# DUF2007 domain minibinder: interface notes

## The starting design and how it sits

The target is a DUF2007 domain-containing protein from an unclassified *Roseivirga*, possibly one domain of a longer chain. The binder is an 86-residue helical minibinder. All structures and binding effects here are computed estimates, and only experiments could confirm them.

Target sequence: MAELTLIFEGTDFESKIVKGRLEDAGIKSLTKSETNAGLISGFGSVDVSRVFVNPADVDKASELIEKMNSDKEA

Starting design: SYNIPDEAIDSMSFWEIVRLISSLLRQAVRALKEGRIDEVRAILRAMKRIIDRYAEQHPGDPEVDDLRALVYELIDELEEAVAAQS

Folding the sequences together gives this model.
């Protein structure tokens, strides 16, 4: 089994947006949520959610997320 | 109160808006679980106002339009959850 690498941790809402950006860049990802029951359509909204990628994609995915976090205008 | 000035919204990046909405959503779900329905409604109004203002300042941006649609979907689902508790 290929070992996946954690690249983002946040809420289910944030993880959905991160996953969308990774998909737009052609990077496959897996999201794992710690919620047992999402209150809202499976988002889980307040629970910790983690996004994983294949090891080969870690550098590209990490760079994209860092760029996303620093995209604010000063 | 959950009111964010228009000027603050206008100066925020896309990801800052995402983080703000995420924080409000956490608070809304917590308030809902604790039965604080008026607080839930106040938070939902704030979420809608924030994303409407942000989208108004970024017309034609498909990523912003997609975010607004997602926020509206979450608002609708929370409103349904509120109704189910009455």

The binder lays helices 2 and 4 against the target. On helix 2, Trp15 sits among the target's Phe8, Glu14, Ile17, Val18, Met68 and Asn69, and hydrogen-bonds to Asn69. Nearby, Arg19 forms a salt bridge with the target's Glu14, and Ser22 hydrogen-bonds to its Thr11 and Glu14. Helix 4 brings Leu67, Leu70, Val71 and Leu74 to the target's Phe13, while Glu63 pairs with its Arg21.

## The polar middle of helix 2

The first design carries Ser11 to Met and Arg19 to Ala. Ser11, on helix 1, has no lasting contact with the target; Arg19 holds the target's Glu14 through its salt bridge. The pair is predicted to bind far more weakly, and the model no longer places the binder with confidence. Alanine has no charge to offer Glu14, which may contribute.

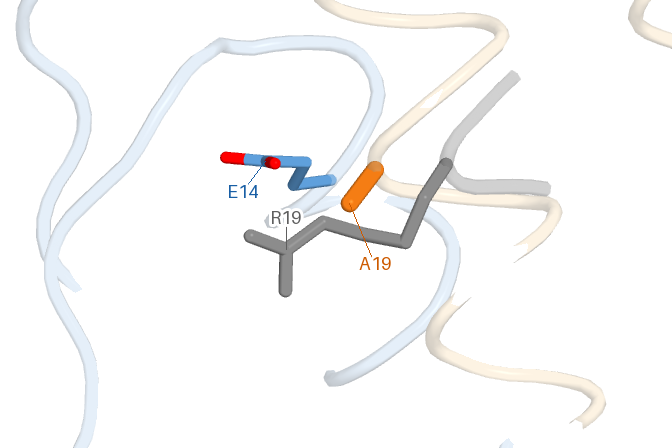
Arg19 to Ala, with the old side chain gray, the new one orange and the target's Glu14 blue. Throughout, dashed lines are the polar contacts of just the one model drawn; the discussion ignores those that don't recur across predictions.

The next design, again from the starting sequence, combines Ser22 to Met, Glu63 to Asp and Glu77 to Leu. Ser22 hydrogen-bonds to the target's Thr11 and Glu14, Glu63 pairs with its Arg21, and Glu77 lies against its Ile40. This triple scores far below the working design, without a reliable placement. Methionine cannot replace serine's hydrogen bonds, a likely but unisolated part of the loss.

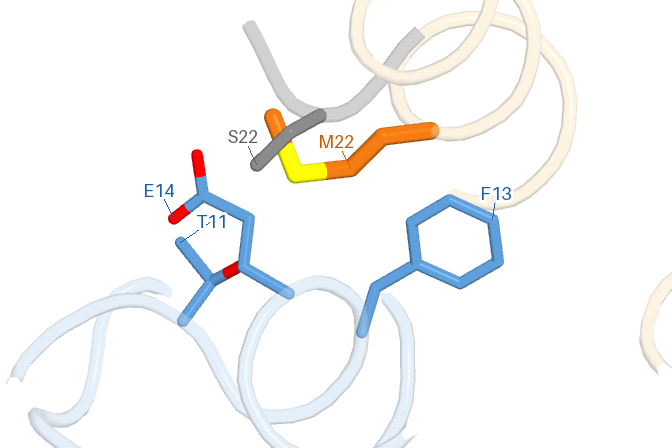
Ser22 to Met beside the target's Thr11, Phe13 and Glu14.

## The end of helix 2 and the face of helix 4

Two lysines change next: Lys33 to Ile at the end of helix 2, and Lys48 to Arg on helix 3. Neither touches the target steadily beforehand. The design is predicted to bind more tightly and becomes the working design. Ile33 now rests on the target's Ser41, while Arg48 still makes no lasting contact. Added nonpolar surface at position 33 may help, though the two mutations are not separated.

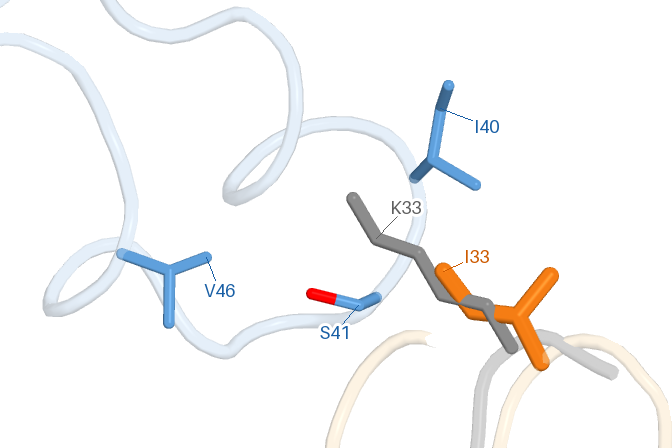
Lys33 to Ile near the target's Ile40, Ser41 and Val46.

With both mutations kept, Val29 to Ala is joined by Leu70 to Trp. Val29, on helix 2, touches the target's Phe43 and Val46; Leu70, on helix 4, touches its Phe13. Together they bring a further predicted gain, and both carry forward. Ala29 meets the target's Ile40 and Val46, while Trp70 reaches Phe13, Lys16 and Ile17. The broader aromatic surface is a plausible contributor.

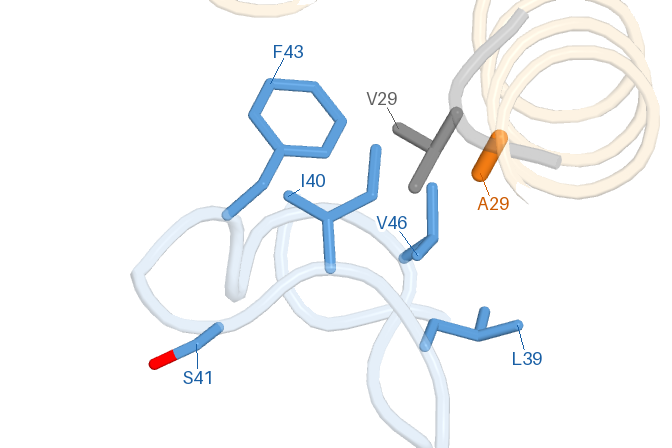
Val29 to Ala near the target's Leu39, Ile40, Ser41, Phe43 and Val46.

Another design makes Arg19 to Lys, Ile21 to Tyr and Leu74 to Phe. Arg19 pairs with the target's Glu14, Ile21 meets its Phe13, and Leu74 touches its Phe13, Phe43 and Ser45. Binding is predicted to be impaired severely, so the working design stands. Lys19 makes only slight contact with Glu14, whereas Tyr21 and Phe74 both still reach Phe13. The weakened charge pairing at 19 is one likely factor.

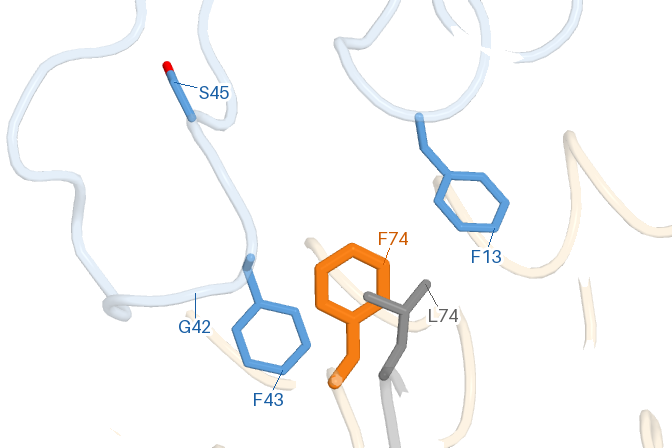
Leu74 to Phe near the target's Phe13, Gly42, Phe43 and Ser45.

Ser11 to Thr comes with Leu78 to Phe. Ser11 now grazes the target's Glu73, and Leu78, on helix 4, sits on its Phe43. This version scores level with the working design, which is kept. Thr11 and Phe78 keep the same partners, consistent with one small polar residue replacing another and one nonpolar residue replacing another.

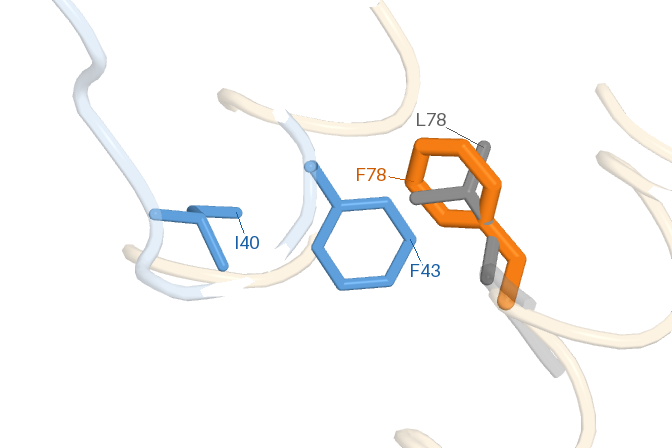
Leu78 to Phe near the target's Ile40 and Phe43.

Phe78 returns in a design that adds Leu67 to Phe and Glu77 to Asp. Leu67 rests on the target's Phe13; Glu77 and Leu78 touch its Phe43. No real change in binding is predicted, and none of the three is adopted. The binder settles slightly differently: Phe67 stays on Phe13, Phe78 moves to Ile40, and Asp77 only grazes Leu39. Phe13 seems to accept either a branched or an aromatic nonpolar partner.

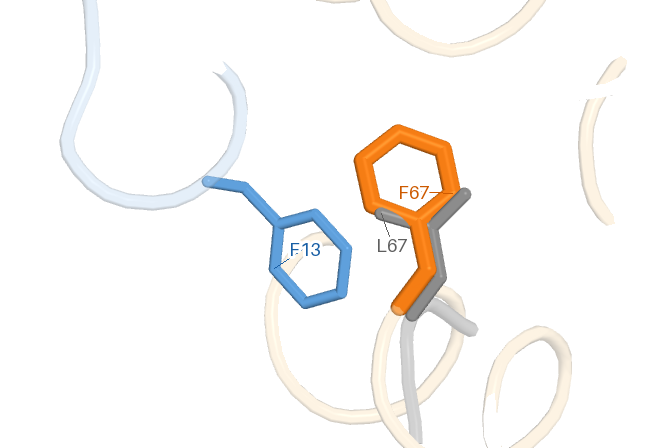
Leu67 to Phe by the target's Phe13, with the old binder laid onto the new pose.

## Helix 2 between Thr11 and Val46

Here Ser11 to Asn, Leu25 to Tyr and Arg26 to Ile are combined. Ser11 grazes the target's Glu73, Leu25 sits on its Phe13 and Phe43, and Arg26 touches Thr11 and Val46 while pairing with Glu14. The design falls far below the working design. Tyr25 contacts Val46 instead, and neither Asn11 nor Ile26 holds a lasting contact. Isoleucine cannot supply arginine's charge to Glu14, which probably hurts.

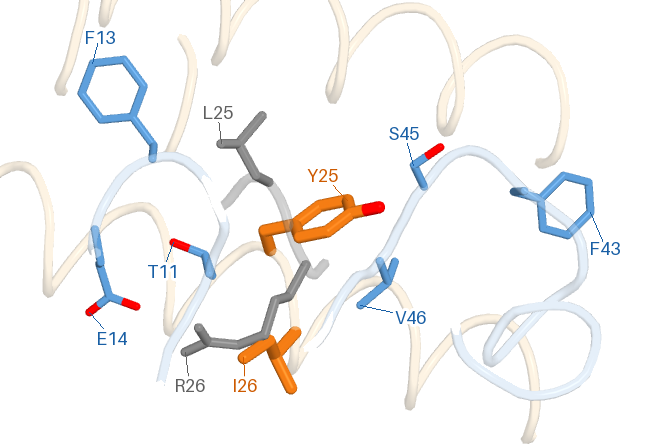
Leu25 to Tyr and Arg26 to Ile near the target's Thr11, Phe13, Glu14, Phe43, Ser45 and Val46.

Met12 to His, Ser22 to Asn and Leu74 to Gln follow as a set. Met12, in a loop, grazes the target's Glu73; Ser22 hydrogen-bonds to its Thr11 and Glu14; Leu74 touches Phe13, Phe43 and Ser45. A large predicted loss results, again with no dependable placement. Asn22 is polar but bulkier than serine, so size may matter there, although the set cannot assign blame.

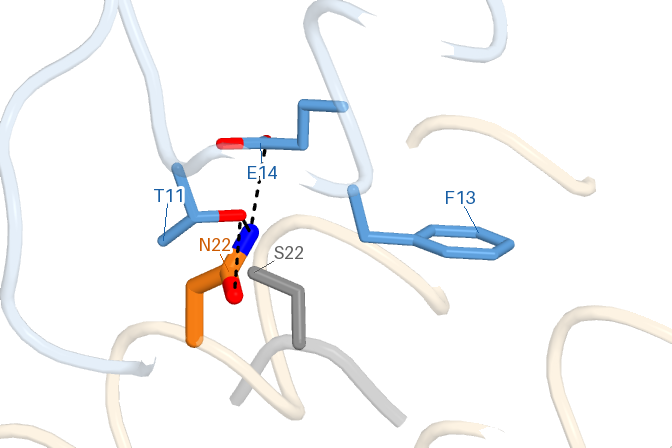
Ser22 to Asn beside the target's Thr11, Phe13 and Glu14.

Leu25 to Val and Arg26 to Thr revisit the same stretch of the working design, where Leu25 meets the target's Phe13 and Phe43 and Arg26 pairs with Glu14. The result is predicted to bind far more weakly. Val25 reaches Phe43 and Val46 but not Phe13, and Thr26 makes only faint contact with Thr11 and Val46. Losing the positive charge at 26 is a reasonable suspect.

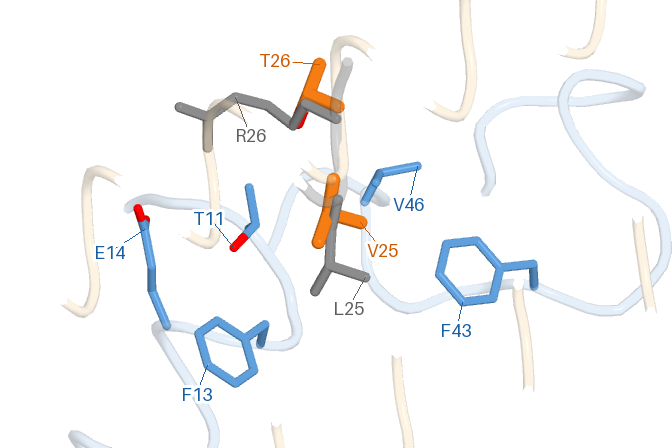
Arg26 to Thr and Leu25 to Val near the target's Thr11, Phe13, Glu14, Phe43 and Val46.

Ser11 to Arg now accompanies a reversal, Ile33 to Lys. Ser11 grazes the target's Glu73, and Ile33 lies on its Leu39 and Ile40. Predicted binding is about the same, so Ile33 stays for now. Arg11 finds no lasting contact, while the Lys33 side chain hydrogen-bonds to the backbone of the target's Gly38 and still touches Leu39. That polar contact may offset lost nonpolar surface.

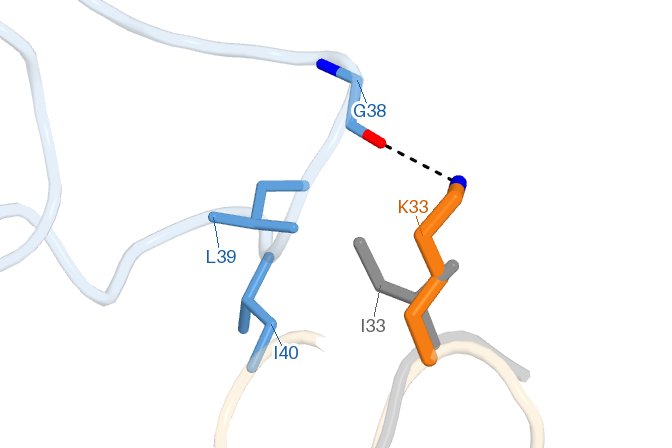
Ile33 to Lys near the target's Gly38, Leu39 and Ile40.

The same reversal, Ile33 to Lys, is then tried with Leu74 to Asn and Glu77 to Lys. Ile33 touches the target's Leu39 and Ile40, Leu74 its Phe13, Phe43 and Ser45, and Glu77 its Phe43. This design scores above the working design and replaces it. Lys33 only grazes Gly44, and Asn74 and Lys77 make no lasting contact. The binder shifts, and Arg19 gains a hydrogen bond to the target's Asn69, but these contacts do not clearly explain the gain.

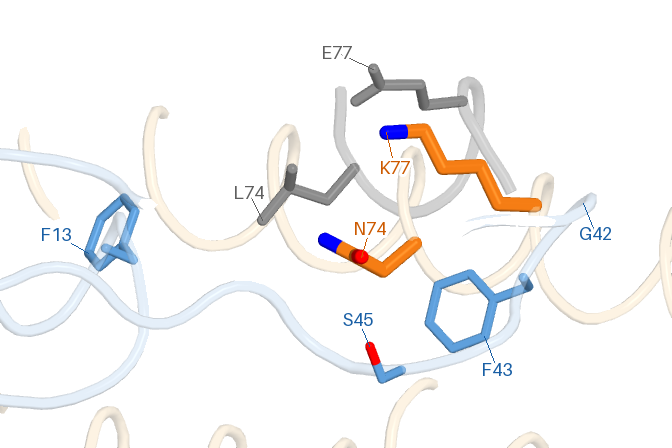
Leu74 to Asn and Glu77 to Lys near the target's Phe13, Gly42, Phe43 and Ser45.

## The Trp15 pocket and its neighbors

In the new working design, Trp15 to Val is paired with Lys33 to Tyr. Trp15 touches the target's Phe8, Glu14, Ile17, Val18 and Met68 and hydrogen-bonds to Asn69; Lys33 grazes Gly44. The pair is predicted to impair binding greatly. Val15 keeps only faint contact with Arg21 and Met68, and Tyr33 grazes Leu39. Valine is far too small to cover tryptophan's surface.

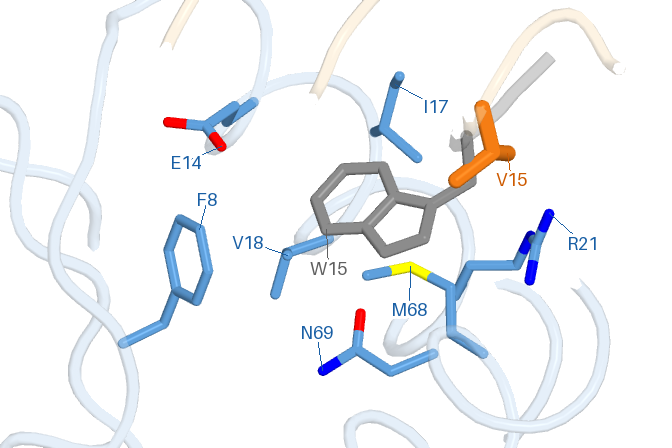
Trp15 to Val near the target's Phe8, Glu14, Ile17, Val18, Arg21, Met68 and Asn69.

Val18 to Ile and Ala29 to Ile enlarge two helix 2 residues. Val18 sits on the target's Phe13 and Glu14; Ala29 grazes its Val46. The outcome is a plain predicted loss. Ile18 keeps both partners and adds Ile17, and Ile29 reaches Leu39, yet Phe14 loses Phe13 and Ile17. The extra bulk may disturb neighboring contacts.

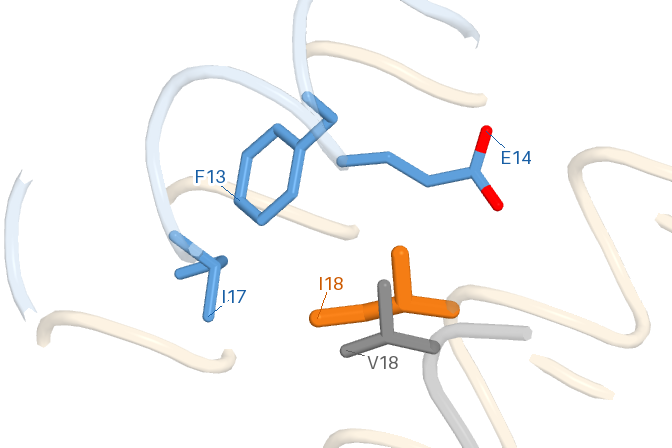
Val18 to Ile near the target's Phe13, Glu14 and Ile17.

Leu32 to Asp, Glu63 to Trp and Leu78 to Glu change both helices. Leu32 lies on the target's Phe43, Glu63 pairs with Arg21, and Leu78 has no steady contact. The triple scores far below the working design. Asp32 only grazes Ser41, Trp63 moves to Lys16, and Glu78 touches Phe43. A charged Asp32 is a poor match for aromatic Phe43, one probable cause among several.

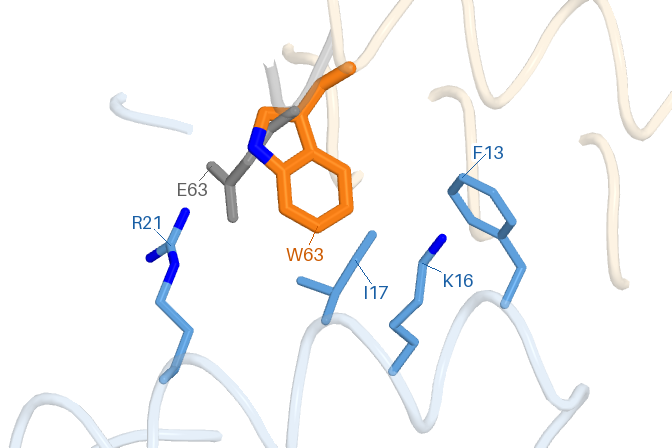
Glu63 to Trp near the target's Phe13, Lys16, Ile17 and Arg21.

Ser11 to Arg reappears alongside Glu16 to Gln. Ser11 touches nothing steadily, while Glu16 forms a salt bridge with the target's Lys72. Predicted binding hardly changes, and the working design remains. Arg11 is still without a lasting contact, and Gln16 hydrogen-bonds to Asp71 instead. One polar contact apparently stands in for another.

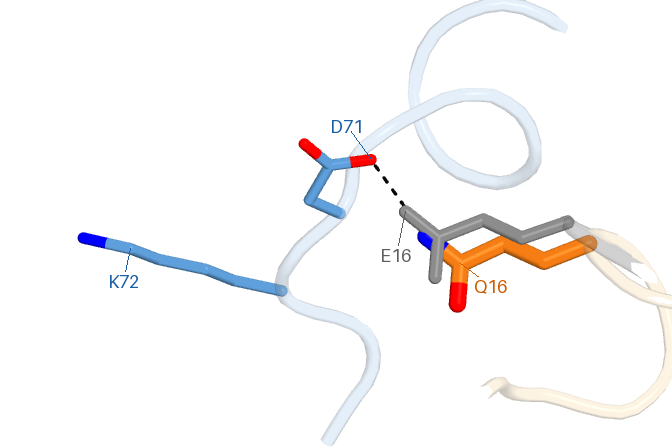
Glu16 to Gln near the target's Asp71 and Lys72.

Position 18 changes again, Val18 to Tyr, with Ser11 to Glu and Ala29 to Ile. Val18 touches the target's Phe13 and Glu14, Ala29 grazes Val46, and Ser11 is free. Binding is predicted to be much weaker. Tyr18 keeps both partners and gains a hydrogen bond to Thr11, but the binder shifts and Trp15 loses Phe8, Val18 and its bond to Asn69. Tyrosine's size may drive that shift.

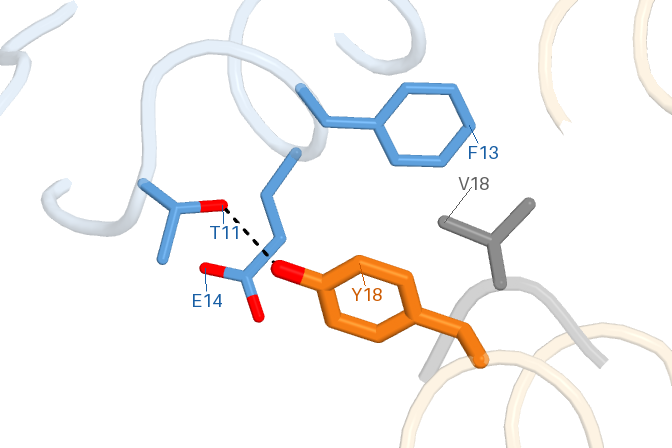
Val18 to Tyr near the target's Thr11, Phe13 and Glu14.

## Helix 4 over Phe13

Ser11 to Asp joins Asp66 to Leu. Ser11 is free of the target, and Asp66, on helix 4, rests on its Phe13. This design is predicted to bind more weakly. Leu66 still touches Phe13, but Glu63 loses its salt bridge with Arg21 and Arg26 its contact with Val46. Those losses may matter more than the nonpolar gain at 66.

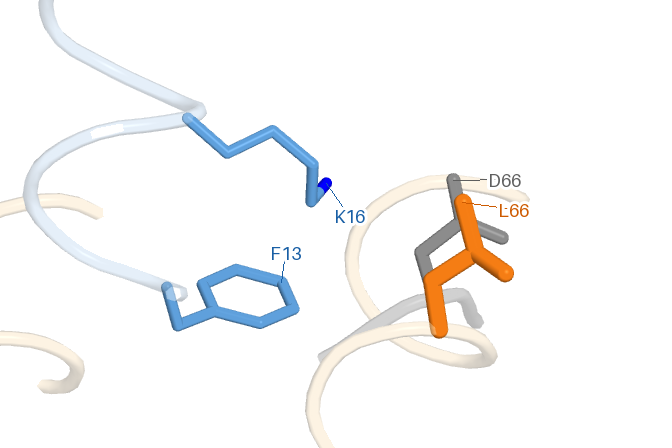
Asp66 to Leu near the target's Phe13 and Lys16.

Asp66 to Asn is combined with Trp70 to Leu, restoring the original residue at 70. Asp66 sits on the target's Phe13, and Trp70 on Thr11 and Phe13. The design scores level with the working design and is not adopted. Asn66 loses lasting contact, while Leu70 covers Phe13, Lys16 and Ile17. Leucine's nonpolar surface seems an adequate substitute in this setting.

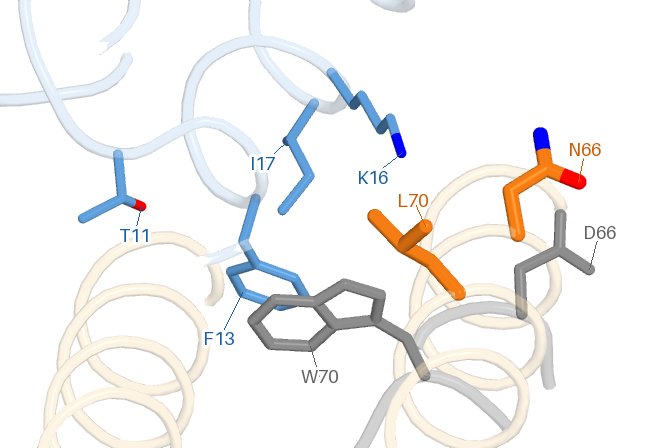
Trp70 to Leu and Asp66 to Asn near the target's Thr11, Phe13, Lys16 and Ile17.

## What this target wants from a binder

The overall best is the design that brought in Lys33, Asn74 and Lys77 together, on top of Ala29, Arg48 and Trp70. It is predicted to bind far more tightly than the starting design.

Best design: SYNIPDEAIDSMSFWEIVRLISSLLRQAARALKEGRIDEVRAILRAMRRIIDRYAEQHPGDPEVDDLRAWVYENIDKLEEAVAAQS

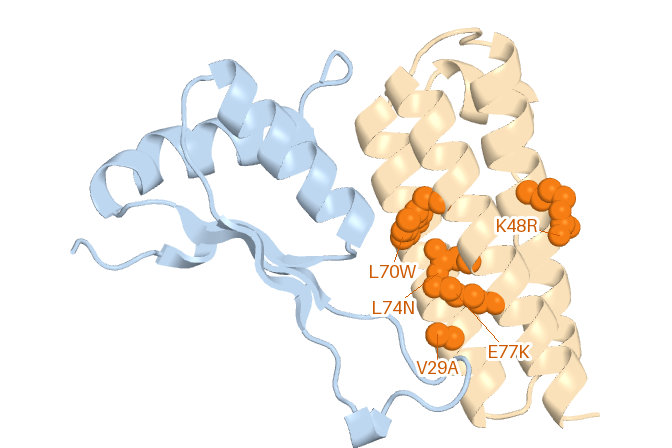
The whole complex, target pale blue and binder pale orange, with side chains that differ from the start as orange spheres.

The predictions favor a large aromatic side chain at 15, filling the pocket around the target's Phe8, Ile17 and Met68 and bonding to Asn69. They favor arginine at 19 and 26, facing Glu14, and small, polar serine at 22. Valine suits 18 better than the larger residues tried. Leucine is favored at 25 and 32, near Val46 and Phe43. On helix 4, Leu or Phe at 67 and Trp or Leu at 70 can cover Phe13, and Glu63 suits Arg21. Most of these positions were tested only in combinations, so each preference is provisional.

Positions 11 and 16 look more forgiving: Thr or Arg at 11 and Gln at 16 leave predicted binding about level. Position 74 resists a simple rule, since Asn appears in a gain while Phe and Gln appear in large losses. The predictions advise against shrinking Trp15, removing the charge at 19 or 26, enlarging 18 or 22, or placing an acid at 32 against Phe43.